# Mutating an antibody against Ruminococcus HPr

The surface this antibody covers is a hydrophobic helical patch, bordered by loops carrying lysines and small polar residues. It belongs to an HPr family phosphocarrier protein from Ruminococcus sp. Every structure and outcome here is computed, with each mutation's effect inferred from a predicted complex rather than measured.

Target: MVSKKVTLVNAQGFHMRPADDFVNAVKKFPCKVTMMHNGKSVNLMNKMFIIASAIKCGQEVEIICDGPEEEAALAELTGMIENGFGE

Starting antibody Fv: VH: QVQLVQSGAEVKKPGSSVKVSCKASGGTFRYSIISWVRQAPGQGLEWMGGIVPHFGFANYAQKFQGRVTITADESTSTAYMELSSLRSEDTAVYYCARIETVEVGGIFFVYHRLEIWGQGTTVTVSS VL: QSALTQPASVSASPGQSITISCTGTSSNDIYRSPVSWYQQHPGKAPKLLIFDDNKRPSGVSHRFSGSKSGNTASLTISGLQAEDEADYYCASVDDNDNDVFGTGTKVTVL

Modelled complex:
Amino acid sequence: MVSKKVTLVNAQGFHMRPADDFVNAVKKFPCKVTMMHNGKSVNLMNKMFIIASAIKCGQEVEIICDGPEEEAALAELTGMIENGFGE
Amino acid sequence: QVQLVQSGAEVKKPGSSVKVSCKASGGTFRYSIISWVRQAPGQGLEWMGGIVPHFGFANYAQKFQGRVTITADESTSTAYMELSSLRSEDTAVYYCARIETVEVGGIFFVYHRLEIWGQGTTVTVSS
Amino acid sequence: QSALTQPASVSASPGQSITISCTGTSSNDIYRSPVSWYQQHPGKAPKLLIFDDNKRPSGVSHRFSGSKSGNTASLTISGLQAEDEADYYCASVDDNDNDVFGTGTKVTVL
Repeated sequence: MVSKKVTLVNAQGFHMRPADDFVNAVKKFPCKVTMMHNGKSVNLMNKMFIIASAIKCGQEVEIICDGPEEEAALAELTGMIENGFGE
Repeated sequence: QVQLVQSGAEVKKPGSSVKVSCKASGGTFRYSIISWVRQAPGQGLEWMGGIVPHFGFANYAQKFQGRVTITADESTSTAYMELSSLRSEDTAVYYCARIETVEVGGIFFVYHRLEIWGQGTTVTVSS
Repeated sequence: QSALTQPASVSASPGQSITISCTGTSSNDIYRSPVSWYQQHPGKAPKLLIFDDNKRPSGVSHRFSGSKSGNTASLTISGLQAEDEADYYCASVDDNDNDVFGTGTKVTVL
């Protein structure tokens, strides 16, 4: 199990396209992926749930990857957030 | 307190369209998810699609892609489901249901639970 | 698109316990997605019994319990009563971000 805390840097945060890109990236990996904020988990298996969460620029989340390819998953998923989803 | 009230029963001819409304009262509409579920006579529950009202983002079951349009109006707290090119197989009770959110620190946490259901709208498609 | 798999029917006598299974398919892995359970009496809207695999909303009897192991969720009804005769559905999310219901289970109280 590996984890990293990251802060959203893109101006609109987890809006529609970042949410879609993130969920599709999560689905590529066999490990369990959890996103935490303030001790509560965000459901990552449905992009509507991420969009409805309204996570914004400047908010910190913790990405937790547990299982096969956990290190590669953590690096890719946190990299997407740190790069602001190319925005 | 929290209620979903749907528009009344409809009788439609094949090839026409129907638009069912779902008005929410009491509670947060903006970041909730409004889902549409139908049930044909003697059949199980079938998810059609859902919407996040604030963003206008809708997702549809593949079976209904191209025939269903789900929209929401935040100013009236009302969601709509429109099904086009109706057939007799579309005869069913149409439900809206709401997934509630919990706000913590400006983030809305969504749990998969359809706790609040509308009363249902019977749509009959007959020649 | 595939529904979650449930037995078509289950029956037992009053006071007994029953368990209804809900199994994901290869395209909708419920291990990673929360499962909810709904009760539906004839002519009525569904009623939420269990959410987040094993949690009960306020007002739902402790006779209803939920669990999940691997790709199979279970609803257990203990102390079966006549009013428990209804249809029961599980629900979750498939790999295409669609909500999905189970095939439904008719519970008959003998």

Antibody residues carry H: or L: for the heavy or light chain and are numbered sequentially along each chain. Residues without a prefix, such as M48 or H37, are the target's. Each variant is built on and compared with the running best, initially the starting design.

## H:F108Y + L:P34Y

H:F108, in CDR-H3, lies against S53 and A54 and hydrogen-bonds to S53 through its backbone. L:P34, in CDR-L1, touches N43. Are two tyrosines tolerated without loss of predicted affinity?

Result: Yes, it is about unchanged, and the running best stays. H:Y108 keeps its packing and its bond to the S53 backbone, so the added hydroxyl seems to matter little. L:Y34 trades N43 for K32, while L:R32 leaves M45.

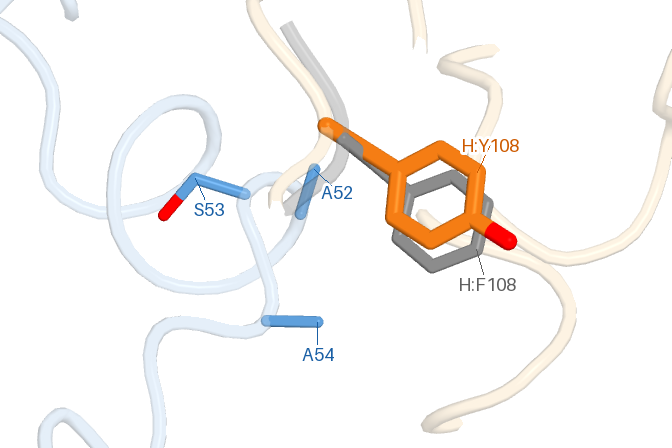
H:F108Y beside A52, S53 and A54, with the old side chain gray, the new one orange and target residues blue. Each close-up shows one of several predicted models, with close polar atoms joined by dashes; the text follows the consensus of the predictions, so the two can differ.

## H:F55D

H:F55, in CDR-H2, rests on the helical residue I51. What is the expected affinity change when aspartate replaces it?

Result: An increase, and H:F55D joins the running best. H:D55 still touches I51, while neighboring H:H54 now hydrogen-bonds to the I51 backbone and contacts A54. H:N59 leaves M48. The smaller side chain may let the loop settle closer to the helix.

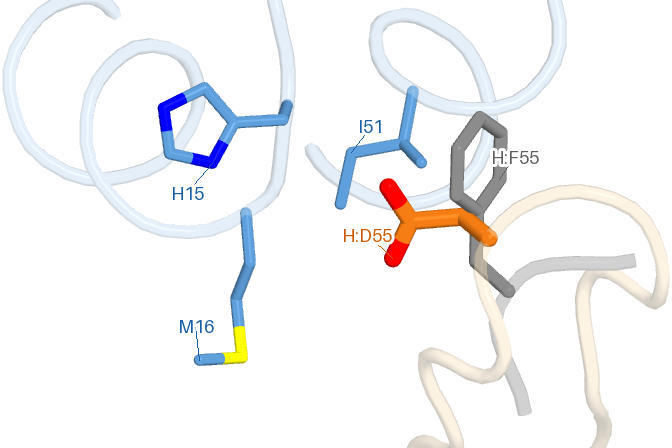
H:F55D near H15, M16 and I51.

## H:I107R + H:F109Y

In CDR-H3, H:I107 nestles among H37, S53, I55 and Q59, while H:F109 covers H37, K40, S41 and V42. Is this variant likely to gain or lose affinity?

Result: It is predicted to lose affinity. H:R107 only grazes N38, H:Y109 keeps just K40, and backbone bonds from H:G105 and H:F108 disappear. The more polar pair seems to dislodge the loop tip, though the two effects cannot be separated here.

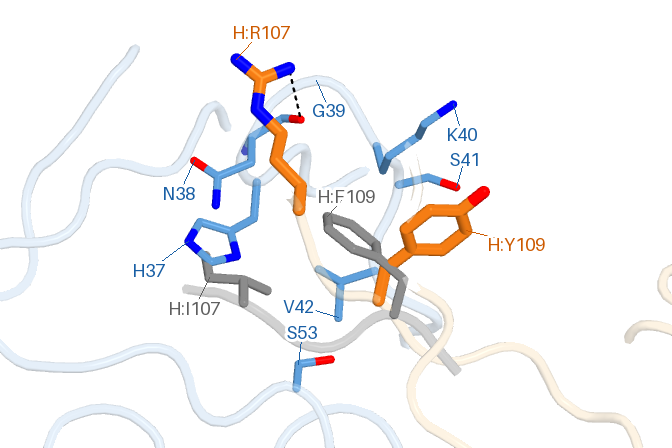
H:I107R and H:F109Y with H37, K40, V42 and S53.

## H:I107R + H:F109S

The same two residues, which together span H37, K40 to V42, S53, I55 and Q59, now become arginine and serine. Is predicted affinity preserved?

Result: No, it falls steeply, and the model cannot place the antibody reliably. Only position 109 differs from the previous variant, suggesting that a ring there cushions the effect of the arginine.

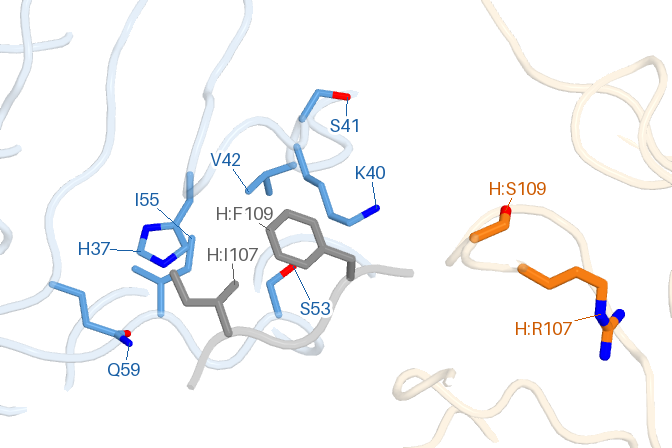
H:I107R and H:F109S overlaid on the earlier pose, near H37, V42, S53 and I55.

## H:G105Q

H:G105, in CDR-H3, hydrogen-bonds to Q59 through its backbone. What affinity change is expected from giving it a side chain?

Result: None to speak of, so the mutation is not kept. H:Q105 makes the same bond, as befits a contact that needs no particular side chain.

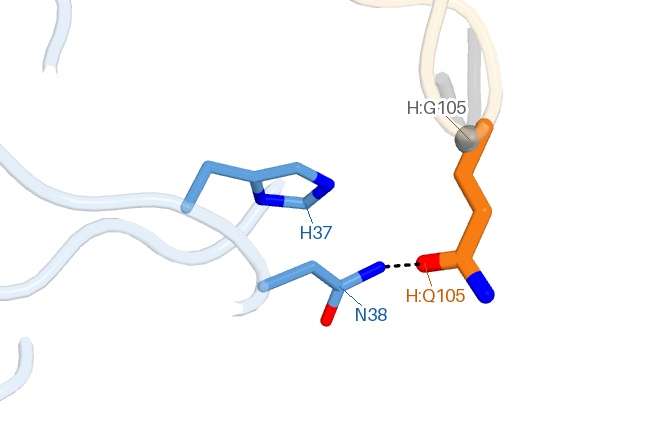
H:G105Q near H37 and N38.

## H:I107V

Valine shortens H:I107, which touches H37, S53, I55 and Q59, by one carbon. Should the variant gain or lose affinity?

Result: Likely neither; predicted affinity holds, and isoleucine stays. H:V107 no longer reaches Q59 but retains the other partners. A compact, branched hydrophobic side chain appears sufficient.

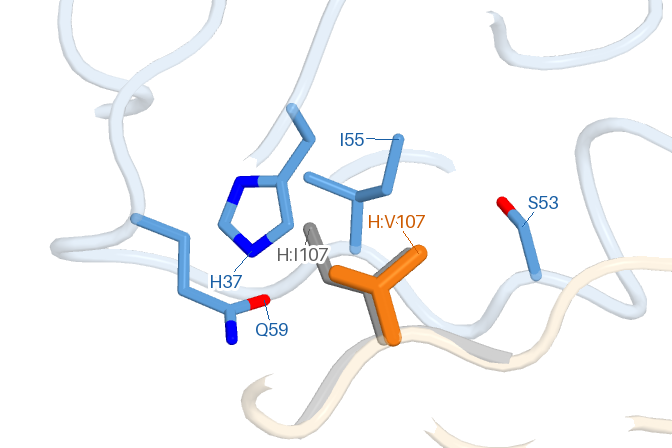
H:I107V among H37, S53, I55 and Q59.

## H:I51T + H:F108L

H:I51, in CDR-H2, only brushes M48, whereas H:F108 sits against S53 and A54. Can threonine and leucine replace them without loss of predicted affinity?

Result: No, it drops. H:L108 keeps the packing and backbone bonds, and H:T51 has no stable target contact, so the contacts explain little. Threonine might support CDR-H2 less well from within, but neither mutation is tested alone.

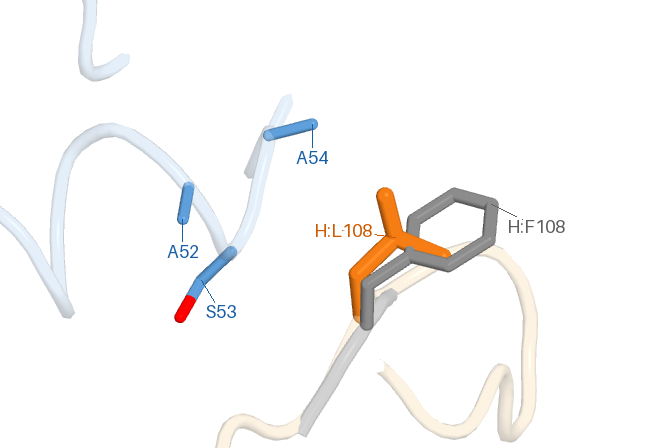
H:F108L beside A52, S53 and A54.

## H:A58G + H:I99Y

H:A58, in CDR-H2, grazes M48, and H:I99, at the base of CDR-H3, leans on F49. What is the expected affinity change?

Result: Essentially none, and the running best is unchanged. H:Y99 still meets F49, suggesting room for either an aliphatic or an aromatic partner. H:G58 has no lasting contact; elsewhere, H:N59 regains M48 and H:G105 loses its bond to Q59.

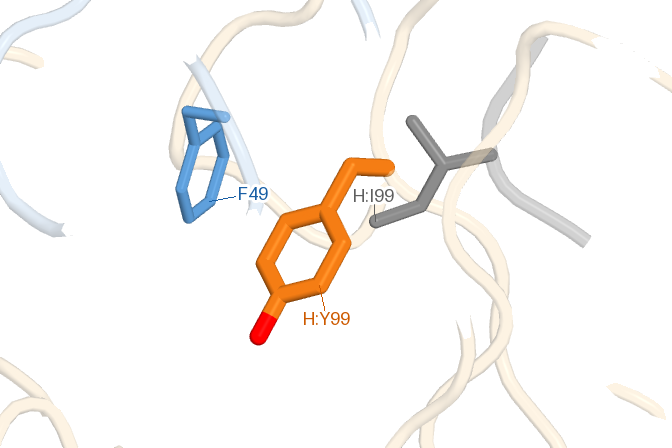
H:I99Y beside F49.

## H:I33G + L:D99L

H:I33, in CDR-H1, touches M48, F49 and A52 at the center of the helical patch. L:D99, in CDR-L3, is at the fringe of N46. Is a gain or a loss of affinity more likely?

Result: A large predicted loss, with no dependable binding pose. Glycine probably leaves a cavity over the hydrophobic patch, although removing the light-chain charge could also contribute.

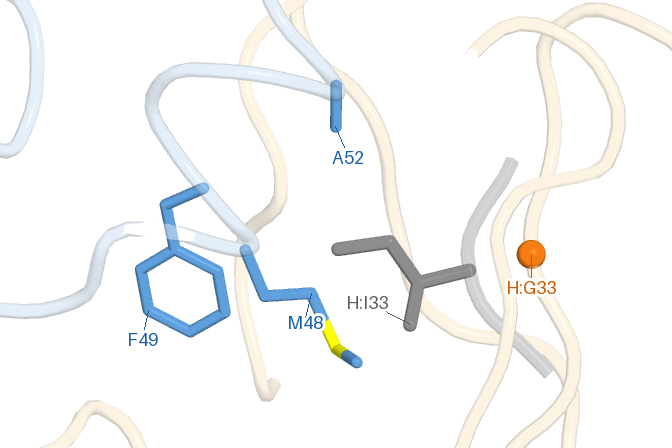
H:I33G overlaid on the earlier pose, with M48, F49 and A52.

## H:F57D + H:I107R

H:F57, in CDR-H2, fits among M16, K47, M48 and I51, while H:I107 holds the loop tip against H37, S53, I55 and Q59. Are two charged replacements tolerated without loss of predicted affinity?

Result: No, the loss is large, and the complex cannot be modelled with confidence. Unlike H:F55, this ring has several hydrophobic partners, which aspartate would suit poorly. The accompanying arginine prevents assigning the loss to H:F57D alone.

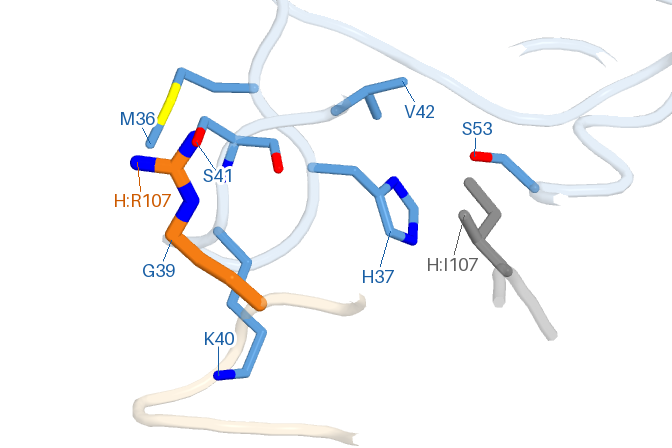
H:I107R overlaid on the earlier pose, near H37, V42 and S53.

## H:G50T + H:V52R

Both positions are in CDR-H2: H:G50 skims M48, and H:V52 presses against M48, I51 and A52. What affinity change is expected?

Result: A large decrease, with no convincing pose. Arginine would bring bulk and charge into a snug nonpolar site, and threonine may add crowding. Either could be responsible.

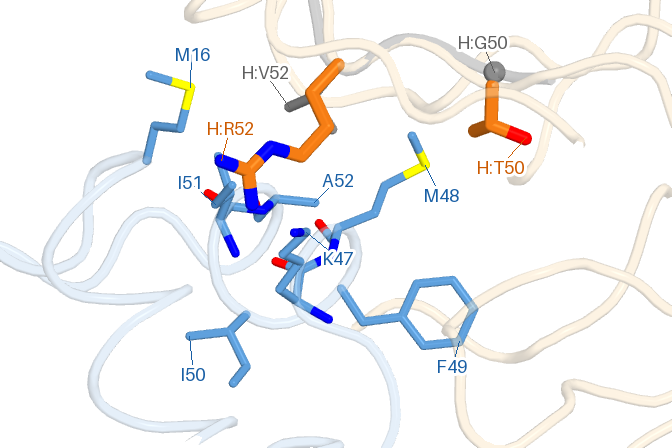
H:G50T and H:V52R overlaid on the earlier pose, facing M48, I51 and A52.

## H:Y111S + L:V93W

H:Y111, in CDR-H3, makes only glancing contact with K40. L:V93, in CDR-L3, touches N46. Is this variant likely to gain or lose affinity?

Result: It is predicted to gain, and both mutations enter the running best. L:W93 spans N43, N46 and F49, while H:S111 has no steady partner and H:H112 leaves F49. The broad indole plausibly fills space between the target's loop and helix, though the serine may help indirectly.

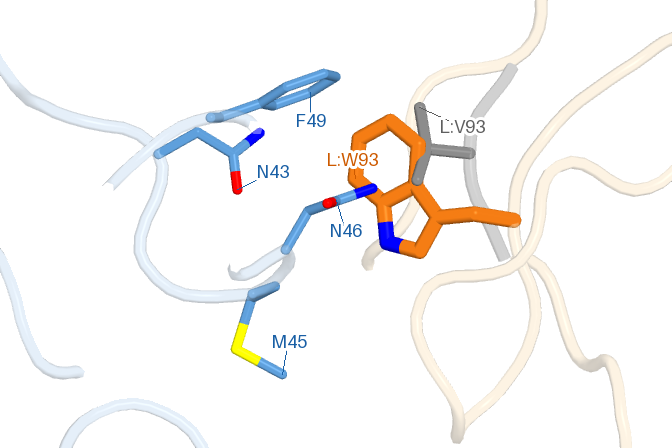
L:V93W with N43, M45, N46 and F49.

## H:I107R

Here H:I107, still among H37, S53, I55 and Q59, changes on its own. Is arginine tolerated without loss of predicted affinity?

Result: No, affinity is predicted to fall. H:R107 hydrogen-bonds to Q59 but gives up the isoleucine's packing, and backbone bonds from H:G105 and H:F108 break. Contacts gained elsewhere, including a salt bridge from L:D97 to K47, do not compensate. A long, charged side chain apparently fits poorly where valine sufficed.

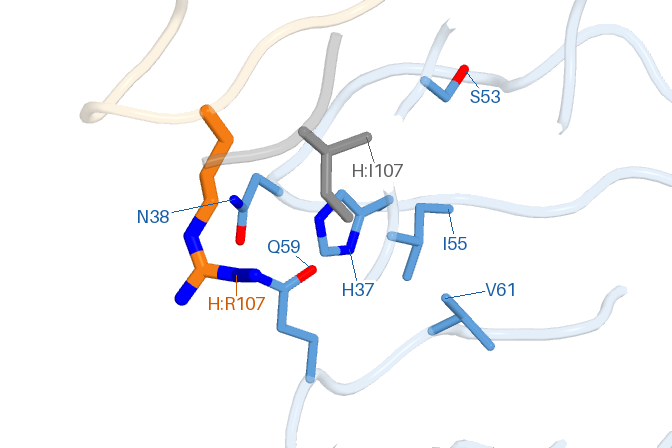
H:I107R among H37, S53, I55 and Q59.

## H:F109W

H:F109 lies across H37, K40, S41 and V42. What is the expected affinity change with a larger ring?

Result: Little or none, so phenylalanine stays. H:W109 covers the same residues, and H:G105 loses a backbone bond to H37. The extra ring area seems to find nothing new to hold.

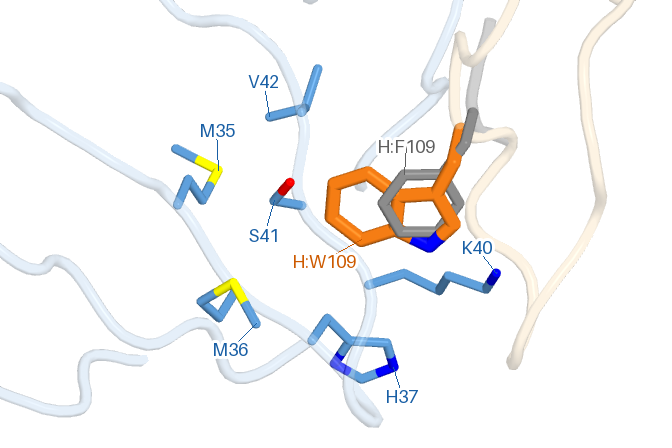
H:F109W over H37, K40, S41 and V42.

## H:F109S + L:N28D

This variant removes the H:F109 ring from H37, K40, S41 and V42, and puts a charge at L:N28, a CDR-L1 residue with no regular target contact. Should affinity rise or fall?

Result: It is predicted to fall. H:S109 touches only K40, H:G105 loses its bonds to H37 and Q59, and L:D28 finds no partner. The loop tip probably loosens with too little gained in return, though an indirect effect of L:N28D is possible.

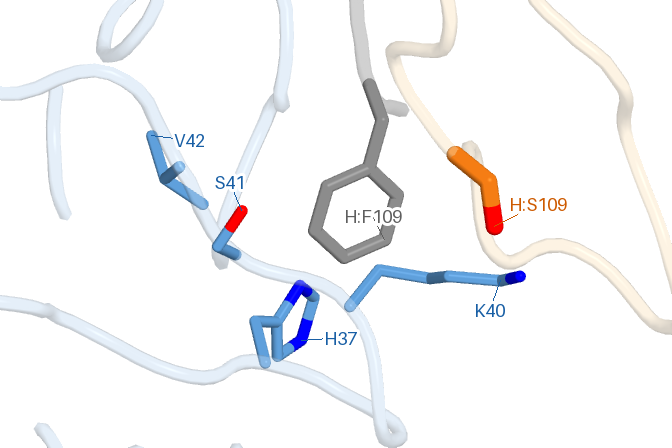
H:F109S near H37, K40, S41 and V42.

## H:N59D + H:I107R

H:N59, in CDR-H2, rests on M48, and H:I107 contacts H37, S53, I55 and Q59. Does predicted affinity survive this pair of charges?

Result: No, it drops sharply. H:D59 forms a salt bridge with K47 in place of the M48 contact, while H:R107 only skims the target and nearby backbone bonds vanish. The drop exceeds that for H:I107R alone, so aspartate appears to add a penalty despite its salt bridge, perhaps by placing charge beside M48.

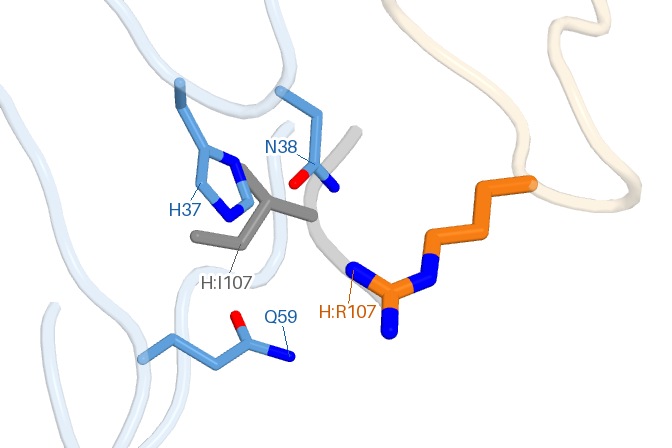
H:I107R near H37, N38 and Q59, with the old binder overlaid on the new pose.

## H:V110L + L:D97N

H:V110, in CDR-H3, touches F49. L:D97, in CDR-L3, forms a salt bridge with K27, contacts N46 and K47, and hydrogen-bonds to the K47 backbone. What affinity change is expected?

Result: A decrease. H:L110 still meets F49, but L:N97 interacts only with N46. Losing the negative charge beside two lysines is the likelier cause, although the leucine is not tested separately.

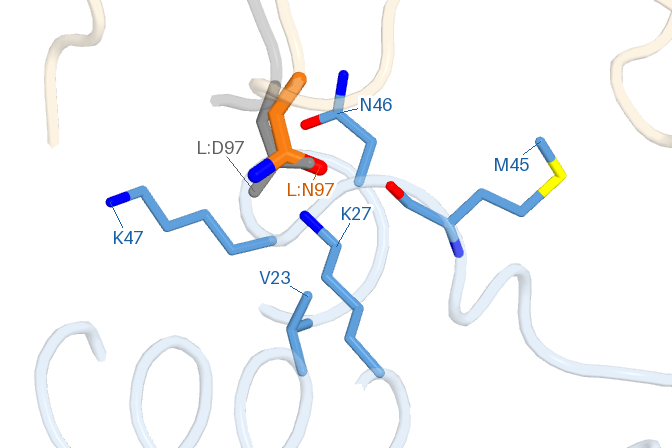
L:D97N with K27, N46 and K47.

## H:F109S + H:H112E

H:F109 covers H37, K40, S41 and V42, while H:H112, further along CDR-H3, has no consistent target contact in the running best. Is the variant likely to gain or lose affinity?

Result: It is predicted to gain, and becomes the running best. H:S109 only brushes G39, H:E112 has no steady partner, and H:G105 again loses its bonds. However, H:S111 now hydrogen-bonds to the S41 backbone, L:R32 bonds to the K27 backbone, and L:P34 meets M45.

The interface appears to rearrange. Since H:F109S accompanied predicted losses with other partners, the benefit probably depends on H:H112E or the combination; the mutated residues' own contacts do not explain it.

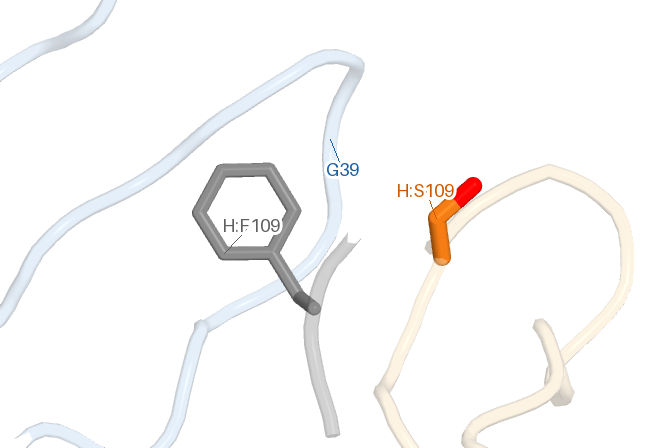
H:F109S near G39, with the old binder overlaid on the new pose.

## The resulting design

The overall best carries H:F55D + H:F109S + H:Y111S + H:H112E + L:V93W. It is predicted to bind far better than the starting design, with a confidently modelled interface.

Final sequence: VH: QVQLVQSGAEVKKPGSSVKVSCKASGGTFRYSIISWVRQAPGQGLEWMGGIVPHDGFANYAQKFQGRVTITADESTSTAYMELSSLRSEDTAVYYCARIETVEVGGIFSVSERLEIWGQGTTVTVSS VL: QSALTQPASVSASPGQSITISCTGTSSNDIYRSPVSWYQQHPGKAPKLLIFDDNKRPSGVSHRFSGSKSGNTASLTISGLQAEDEADYYCASWDDNDNDVFGTGTKVTVL

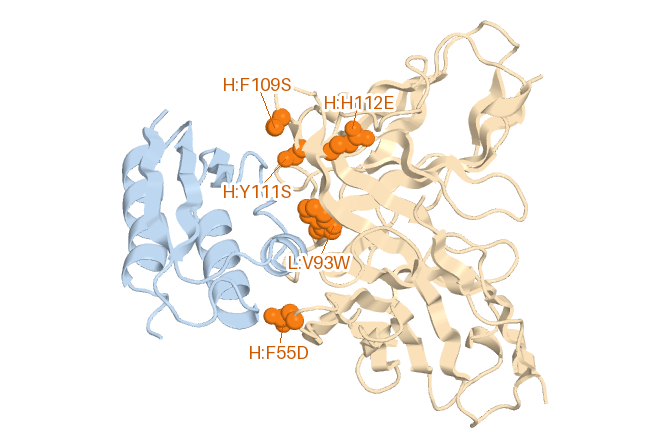
The whole final complex, with the target pale blue, the binder pale orange and side chains that differ from the start as orange spheres.

## What this target wants

The predictions favor hydrophobic coverage of M48, F49, I51 and A52: compact side chains at H:33 and H:52, a ring at H:57 that also reaches M16, and isoleucine or tyrosine at H:99. Tryptophan at L:93 extends that coverage toward N43, M45 and N46. Variants that hollow out this center or put charge into it fare badly, though all carry a second mutation.

At the rim, the predictions favor polar contacts: aspartate at L:97 for K27 and K47, and aspartate at H:55, beside an H:H54 that bonds to the target backbone. A new salt bridge is no guarantee of improvement, as H:N59D shows.

CDR-H3 depends on context. While its tip lies against H37 and S53, the predictions favor isoleucine or valine at H:107 and phenylalanine or tryptophan at H:109, and every variant with H:I107R fares worse. The final design gives up those tip contacts and holds K40 and S41 through H:T101, H:E103 and H:S111, so serine at H:109 is favored only in the company of H:E112.